# Minibinder design against an Actinomycetes NUDIX domain-containing protein

Target, a NUDIX domain-containing protein from Actinomycetes: MAAEVWVVDPGFGHVVLVRHHTRGWVPPGGTVEAGEVPRVAAKRELAEEAGVVAELLPVPAAVSVRSFRADYAPTLSLSYGAIVPLDTPLGGETGQPARWHDLDEVWDSMFPQDRDRIRAYVRWLAEQAV

Starting minibinder: MVIIYYDKKNGVYLVYDPETKEVYEMDEEELIEYLEKYGEEVIKKHKKEIKKAAKKGKKKVYYEINFEITLDPERFRELIREKRR

This is the structural model for those sequences.
């Protein structure tokens, strides 16, 4: 099981991604450890991979099931949302930089549907910020 | 297709199961267990397709199911209503 965070700016134009050496640009995230709550794992991974400490929105933005492992086993992933200022400095892990990505641009990712899913969620968030 | 709505007022998920065509109330833990089981069954059902994709070596993700969690009750009702027409 995995957990990740879709971190967006208050202007709803950008998302934080990290450059994974084999997966391309992906949201900060990782494995939910034994006994760890998925929300806690998502916050931990966000801090480790992007250097961001933030409150997550109360409900996951999305869920996915993917087969990409050698044994073909399904991986359930929960995607939480968070809103932080665009000028928030990002820290990355060595060899895995963190960057603000423009939602109007295409990025290289192992997960081809992520951009459209994130964009739809962000559009919905923007509509809630009346 | 599985359709998920989060009922903010009551703090629960409502989940439409396409096989039973019923709506089930779940907490987050029950939703996770449900979707894990659903994913296992779908992967098993498509095992040949997944193995073929893996052997080609052109895709790193062999199979993917994405679930939206809507907070809009009208969208939830509309998605379910479409199954009746």
């Amino acid at each position: 099981m995995a957990a990740e965070v879709w971190v967006v700016d208050p202007g709803f134009g950008h998302v934080v991604l990290v450059r994974h050496h084999t997966r391309g640009w992906v949201p900060p995230g990782g494995t939910v450890e034994a006994g760890e709550v998925p929300r806690v794992a998502a916050k931990r991974e966000l801090a480790e991979e992007a250097g961001v400490v933030a409150e997550l929105l109360p409900v996951p933005a999305a869920v996915s099931v993917r087969s990409f492992r050698a044994d073909y086993a399904p991986t359930l992933s929960l995607s939480y949302g968070a809103i932080v200022p665009l000028d928030t400095p990002l820290g990355g892990e060595t060899g895995q930089p963190a960057r603000w990505h423009d939602l109007d641009e295409v990025w290289d990712s192992m997960f081809p549907q992520d951009r459209d899913r994130i964009r739809a969620y962000v559009r919905w968030l923007a509509e809630q910020a009346v | 297709m599985v359709i998920i709505y989060y009922d903010k007022k009551n703090g629960v998920y409502l989940v439409y199961d396409p096989e039973t065509k019923e709506v089930y109330e779940m907490d987050e833990e029950e939703l996770i267990e449900y979707l894990e089981k659903y994913g296992e069954e779908v992967i098993k059902k498509h095992k040949k397709e997944i193995k073929k994709a893996a052997k080609k070596g052109k895709k790193k993700v062999y199979y993917e199911i994405n679930f939206e969690i809507t907070l809009d009750p009208e969208r939830f009702r509309e998605l379910i209503r479409e199954k009746r027409r």

All structures were modelled, and every gain, loss or tie in binding was computed rather than measured.

Variant 1. In the computational screen, the binder substitutions Y62I and Y63F were predicted to weaken binding. Both positions, in the binder's fourth strand, kept their backbone hydrogen bonds to target S67. I62 still touched target S67 and Y72 but no longer reached F68, suggesting that the tyrosine ring covered this aromatic patch better. The starting sequence remained the working design.

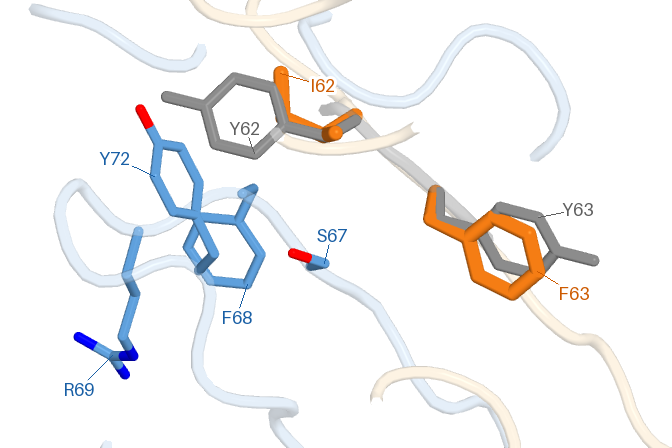
Y62I and Y63F near target S67, F68, R69 and Y72, with old side chains in gray, new ones in orange and target residues in blue. These views use one predicted model apiece and draw its polar contacts as dashes; the text follows the consensus of the predictions, so the two can differ.

Variant 2. E28D with E36P, both in the binder's first helix, brought a predicted loss in binding and was dropped. D28 met target V59, while position 36 traded target L76 for L78, and binder I32 lost target M1 and L76. Proline cannot donate a helical hydrogen bond and may have distorted this contact face.

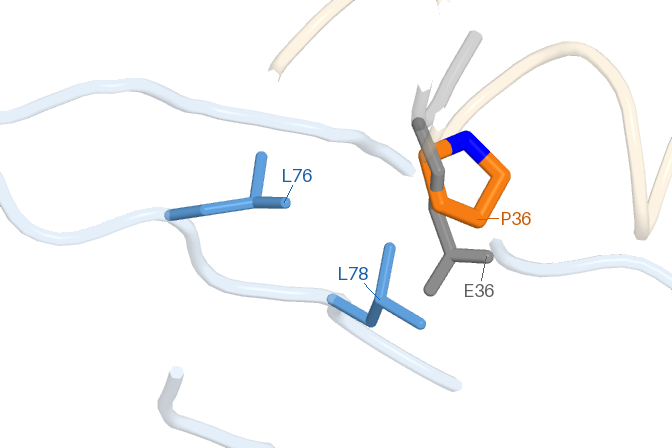
E36P beside target L76 and L78, with the old binder laid onto the new pose.

Variant 3. After E36F and L71Q, the modelled binder held the target more tightly, and this became the working design. The helix glutamate had touched only target L76, whereas F36 also covered P74, plausibly a better match for that nonpolar surface. In the loop after the fourth strand, Q71 kept the leucine's contacts with target V59 and W124. The contacts pointed toward F36, but neither substitution was tested alone.

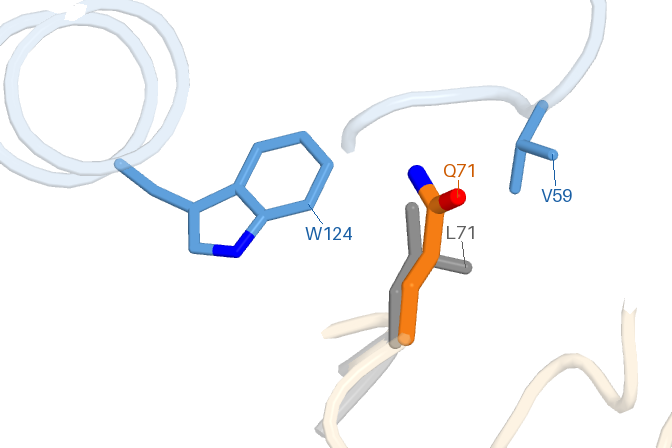
L71Q beside target V59 and W124.

Variant 4. V61P with Q71S was expected to weaken the complex greatly and was discarded. In the loop entering the binder's fourth strand, V61 had rested against target R66, M110 and F111; proline met Y72 instead, and neighboring binder Y62 lost its backbone bond to target S67. The short S71 lost target V59 and only grazed W124. Both ends of the strand thus appeared less well anchored.

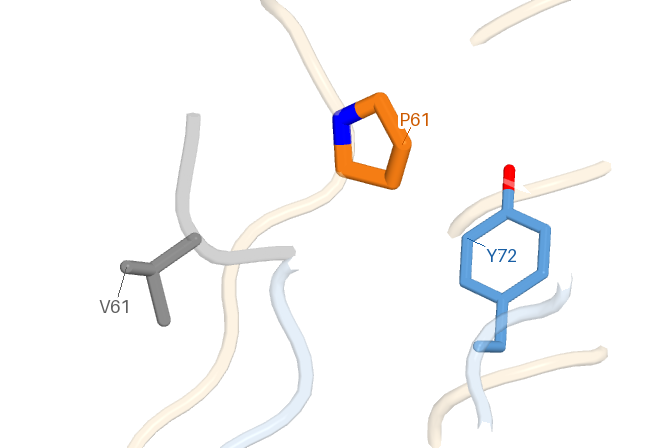
V61P and target Y72, with the old binder laid onto the new pose.

Variant 5. Y6D with Q71M was predicted to weaken binding sharply and was not kept. D6, in the binder's first strand, still touched target V59, and M71 retained V59 and W124. In the helix, binder I32 lost target L76 and F36 lost P74. Replacing a ring with a charge beside a nonpolar residue may have been costly, but the contacts did not clearly explain so large a drop.

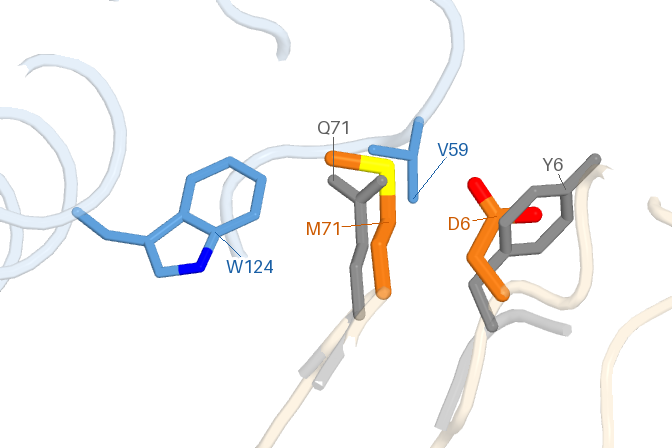
Q71M and Y6D near target V59 and W124.

Variant 6. F36L with Y63F produced a large computed loss in binding and was set aside. L36 retained target L76 but fell short of P74, as the original glutamate had, supporting a role for the ring's reach. F63 kept its backbone bond to target S67. Y63F had also appeared in variant 1, so the missing hydroxyl could have mattered too.

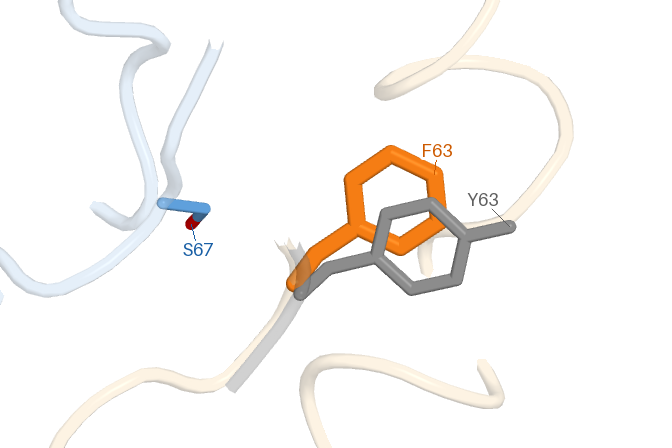
Y63F beside target S67.

Variant 7. With I32L and I65L, the binder was predicted to grip the target more firmly, and both were carried forward. L32 added target V63 to the isoleucine's contacts with M1, L76 and L78, suggesting a better fit in this hydrophobic patch. Strand residue L65 kept the backbone bond to target V65. New backbone bonds also joined binder V61 to target M110 and binder I69 to target A61, extending the pairing at both ends of the strand.

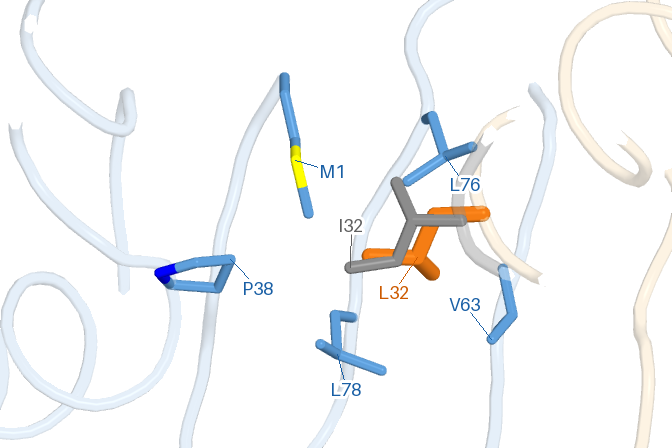
I32L among target M1, P38, V63, L76 and L78.

Variant 8. K58G, K59N, E68P and P73E together were expected to strengthen the complex and entered the working design. In the loop before the fourth strand, K59 had only brushed target M110, whereas N59 hydrogen-bonded to the backbone of target T22. Binder P68 lay loosely against target A61 and A62, and positions 58 and 73 made no steady contact before or after. Effects on the binder's own shape were possible, and no single substitution could be credited.

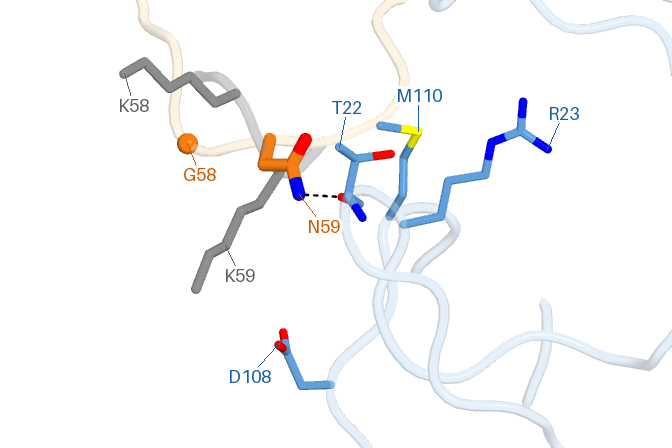
K59N and K58G near target T22, R23, D108 and M110.

Variant 9. The screen predicted weaker binding for K51E with Y62V, which was dropped. Helix position 51 touched target Y72 with either charge. V62 kept target F68 and gained M110 and F111, but lost Y72 and the backbone bond to S67, while binder V61 lost target R66 and F68. As in variant 1, a smaller branched residue seemed unable to stand in for the tyrosine.

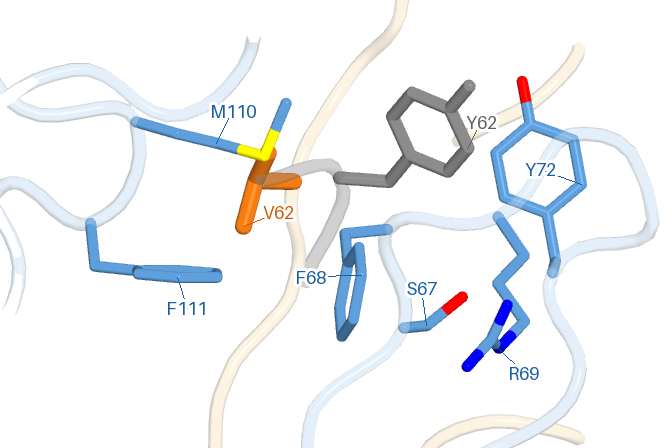
Y62V near target S67, F68, R69, Y72, M110 and F111.

Variant 10. N66Y with F67Y, both in the fourth strand, gave a predicted loss in binding and was not retained. N66 had hydrogen-bonded to target Q113 and R117. Y66 lay against target W6, A62 and R117 without those bonds, so extra bulk apparently did not make up for the lost polar pairing. Y67 kept its contacts with target V63, though its hydroxyl may have suited that nonpolar neighbor poorly.

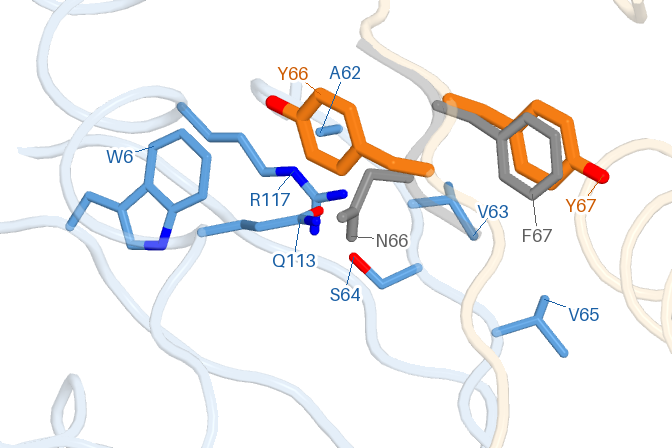
N66Y and F67Y near target W6, A62, V63, S64, V65, Q113 and R117.

Variant 11. After I43H and N66Q, the modelled binder held on about as tightly as the working design, which stayed unchanged. In the helix, H43 kept the isoleucine's contacts with target S67 and P74, reached V65 and R66, and hydrogen-bonded to the V65 backbone. Q66 preserved the bond to target R117 but lost Q113. Either both substitutions were tolerated or their effects cancelled.

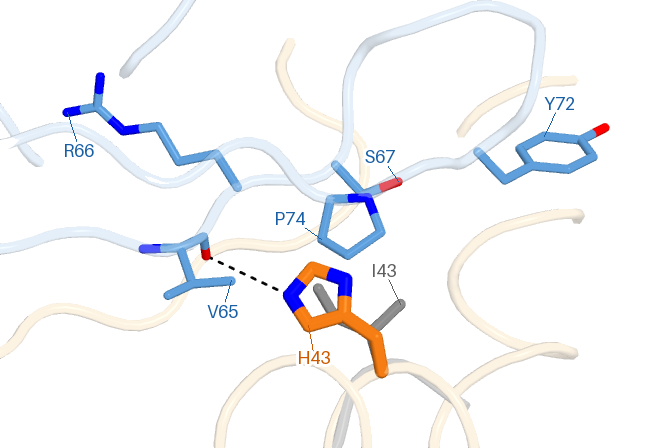
I43H near target V65, R66, S67, Y72 and P74.

Variant 12. L35I with F67L was expected to weaken the complex substantially and was discarded. Both positions still touched target V63, and L67 kept its backbone bond there. However, the binder shifted on the target, and its L32 lost target M1, V63 and L76. The original leucine and phenylalanine may have held helix and strand in the arrangement needed to cover this patch.

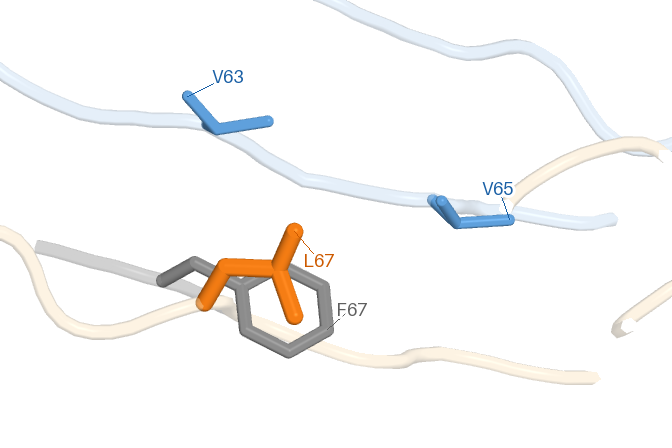
F67L beside target V63 and V65.

Variant 13. L35I, I50R, A54N and V61A together were predicted to weaken binding and were dropped. I35 still touched target V63. Helix positions 50 and 54, previously in nonpolar contact with target Y72, gained hydrogen bonds, R50 to target S67 and N54 to Y72. A61, however, lost the valine's close fit against target R66, F68 and F111 and its backbone bond to M110. Binder K60 also lost its salt bridge to target D108 and its bond to the S109 backbone. Loosening this loop probably outweighed the new bonds.

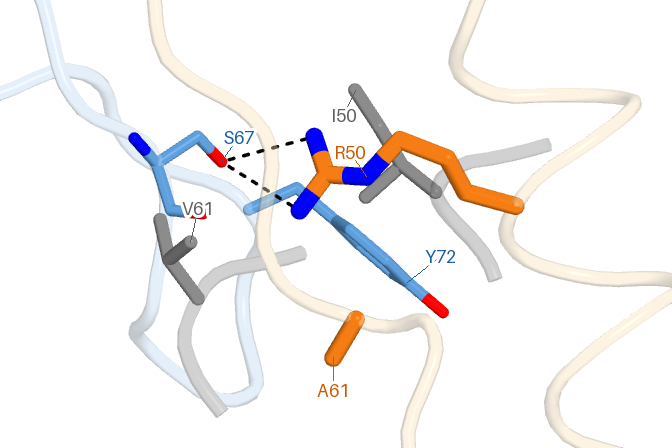
V61A and I50R near target S67 and Y72, with the old binder laid onto the new pose.

Variant 14. I69W with Q71Y caused a steep fall in computed binding and was set aside. I69 had fitted against target P60, A61 and A62, with a backbone bond to A61. W69 lost that bond and lay on target V59, P60 and V63, while Y71 kept target W124 but exchanged V59 for Y121. The large rings may have pushed this loop off the target's strand.

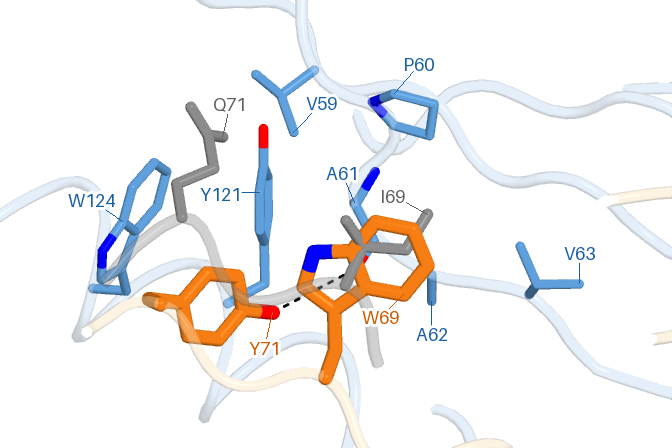
I69W and Q71Y near target V59, P60, A61, A62, V63, Y121 and W124.

Variant 15. With N59S and E64K, the predicted hold on the target was much looser, and neither was kept. S59 lost the bond to target T22. Strand residue E64 had formed a salt bridge with target R66; K64 paired with target D114 instead but placed a positive charge near R66 and R117. Binder K60 again lost target D108 and S109. Repulsion by the arginines was a likely contributor.

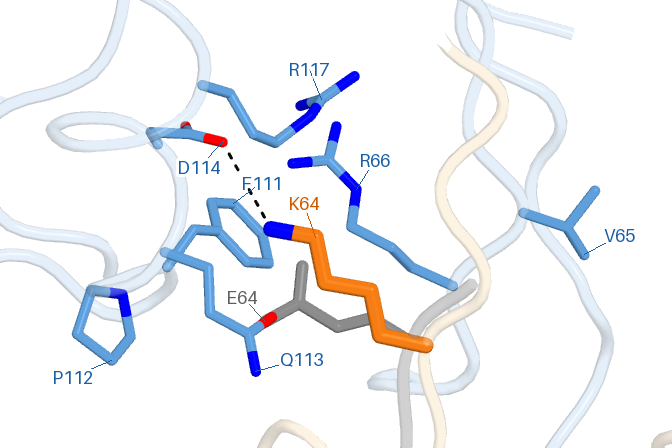
E64K near target R66, Q113, D114 and R117.

Variant 16. E28D with L65F was expected to weaken the complex markedly and was dropped. D28 lost the glutamate's faint contacts with target P60, L78 and Y80. F65 kept the backbone bond to target V65, yet binder K60 lost target D108, S109 and M110. The larger ring may have disturbed the binder's packing, although the contacts showed no direct cause.

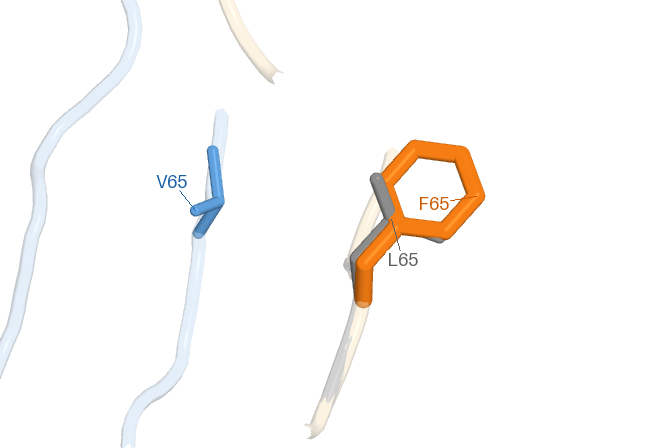
L65F beside target V65.

Variant 17. A54G with N59D was predicted to leave binding about unchanged, so the working design stood. G54 only grazed target Y72, which alanine had contacted more fully. D59 lost the bond to target T22 and sat near the like charge of target D108. That bond therefore seemed dispensable, which pointed toward E64K as the main cost in variant 15.

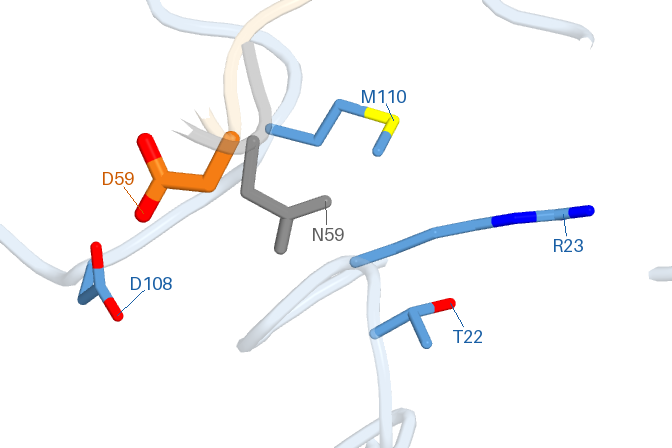
N59D near target T22, R23, D108 and M110.

Variant 18. Y62M with L65Q led to a large predicted loss in binding and was not retained. M62 kept the tyrosine's contacts with target S67, F68 and Y72 and added R69, and Q65 kept the backbone bond to target V65. Binder K60 nevertheless lost target D108 and M110. The preserved local contacts did not explain the result; losing the ring at 62 or the hydrophobic side chain at 65 could each have contributed.

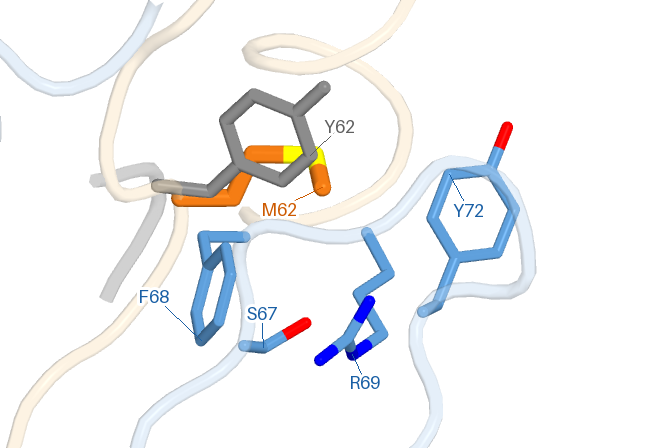
Y62M near target S67, F68, R69 and Y72.

The best design overall was variant 8, whose modelled interface was confident and whose predicted binding far exceeded that of the start. It carried I32L, E36F, K58G, K59N, I65L, E68P, L71Q and P73E.

Final minibinder: MVIIYYDKKNGVYLVYDPETKEVYEMDEEELLEYLFKYGEEVIKKHKKEIKKAAKKGGNKVYYELNFPITQDEERFRELIREKRR

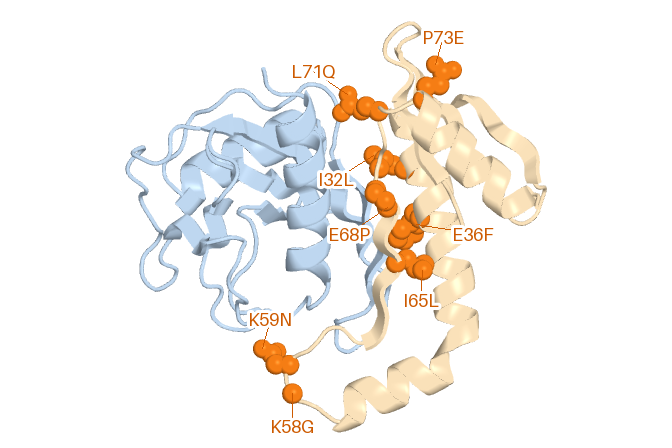
The whole final complex, with the target in pale blue, the binder in pale orange and side chains that differ from the start as orange spheres.

For this target, the predictions favored a binder strand paired backbone to backbone with target A61, V63, V65 and S67. Along it, they favored aromatic Y62 against target F68 and Y72, acidic E64 opposite target R66, leucine at 65, a small amide at 66 for target Q113 and R117, and F67 over target V63. Binder K60 and V61 anchored one end at target D108 to F111, while the medium-sized I69 and Q71 held the other at target V59 to A62 and W124. On the helix, the preferred residues were nonpolar L32, L35 and F36, covering target M1, V63, P74, L76 and L78. Binder positions 43, 54 and 59 appeared more tolerant.

Because substitutions were always tested in combination, these preferences remained inferences. The predictions argued against proline at binder positions 36 and 61, smaller side chains at 61, 62 and 67, a positive charge at 64, aromatic or polar residues at 65, and bulky rings at 66, 69 and 71. New side-chain contacts were generally not favored when they came at the expense of the backbone pairing or the K60 anchor.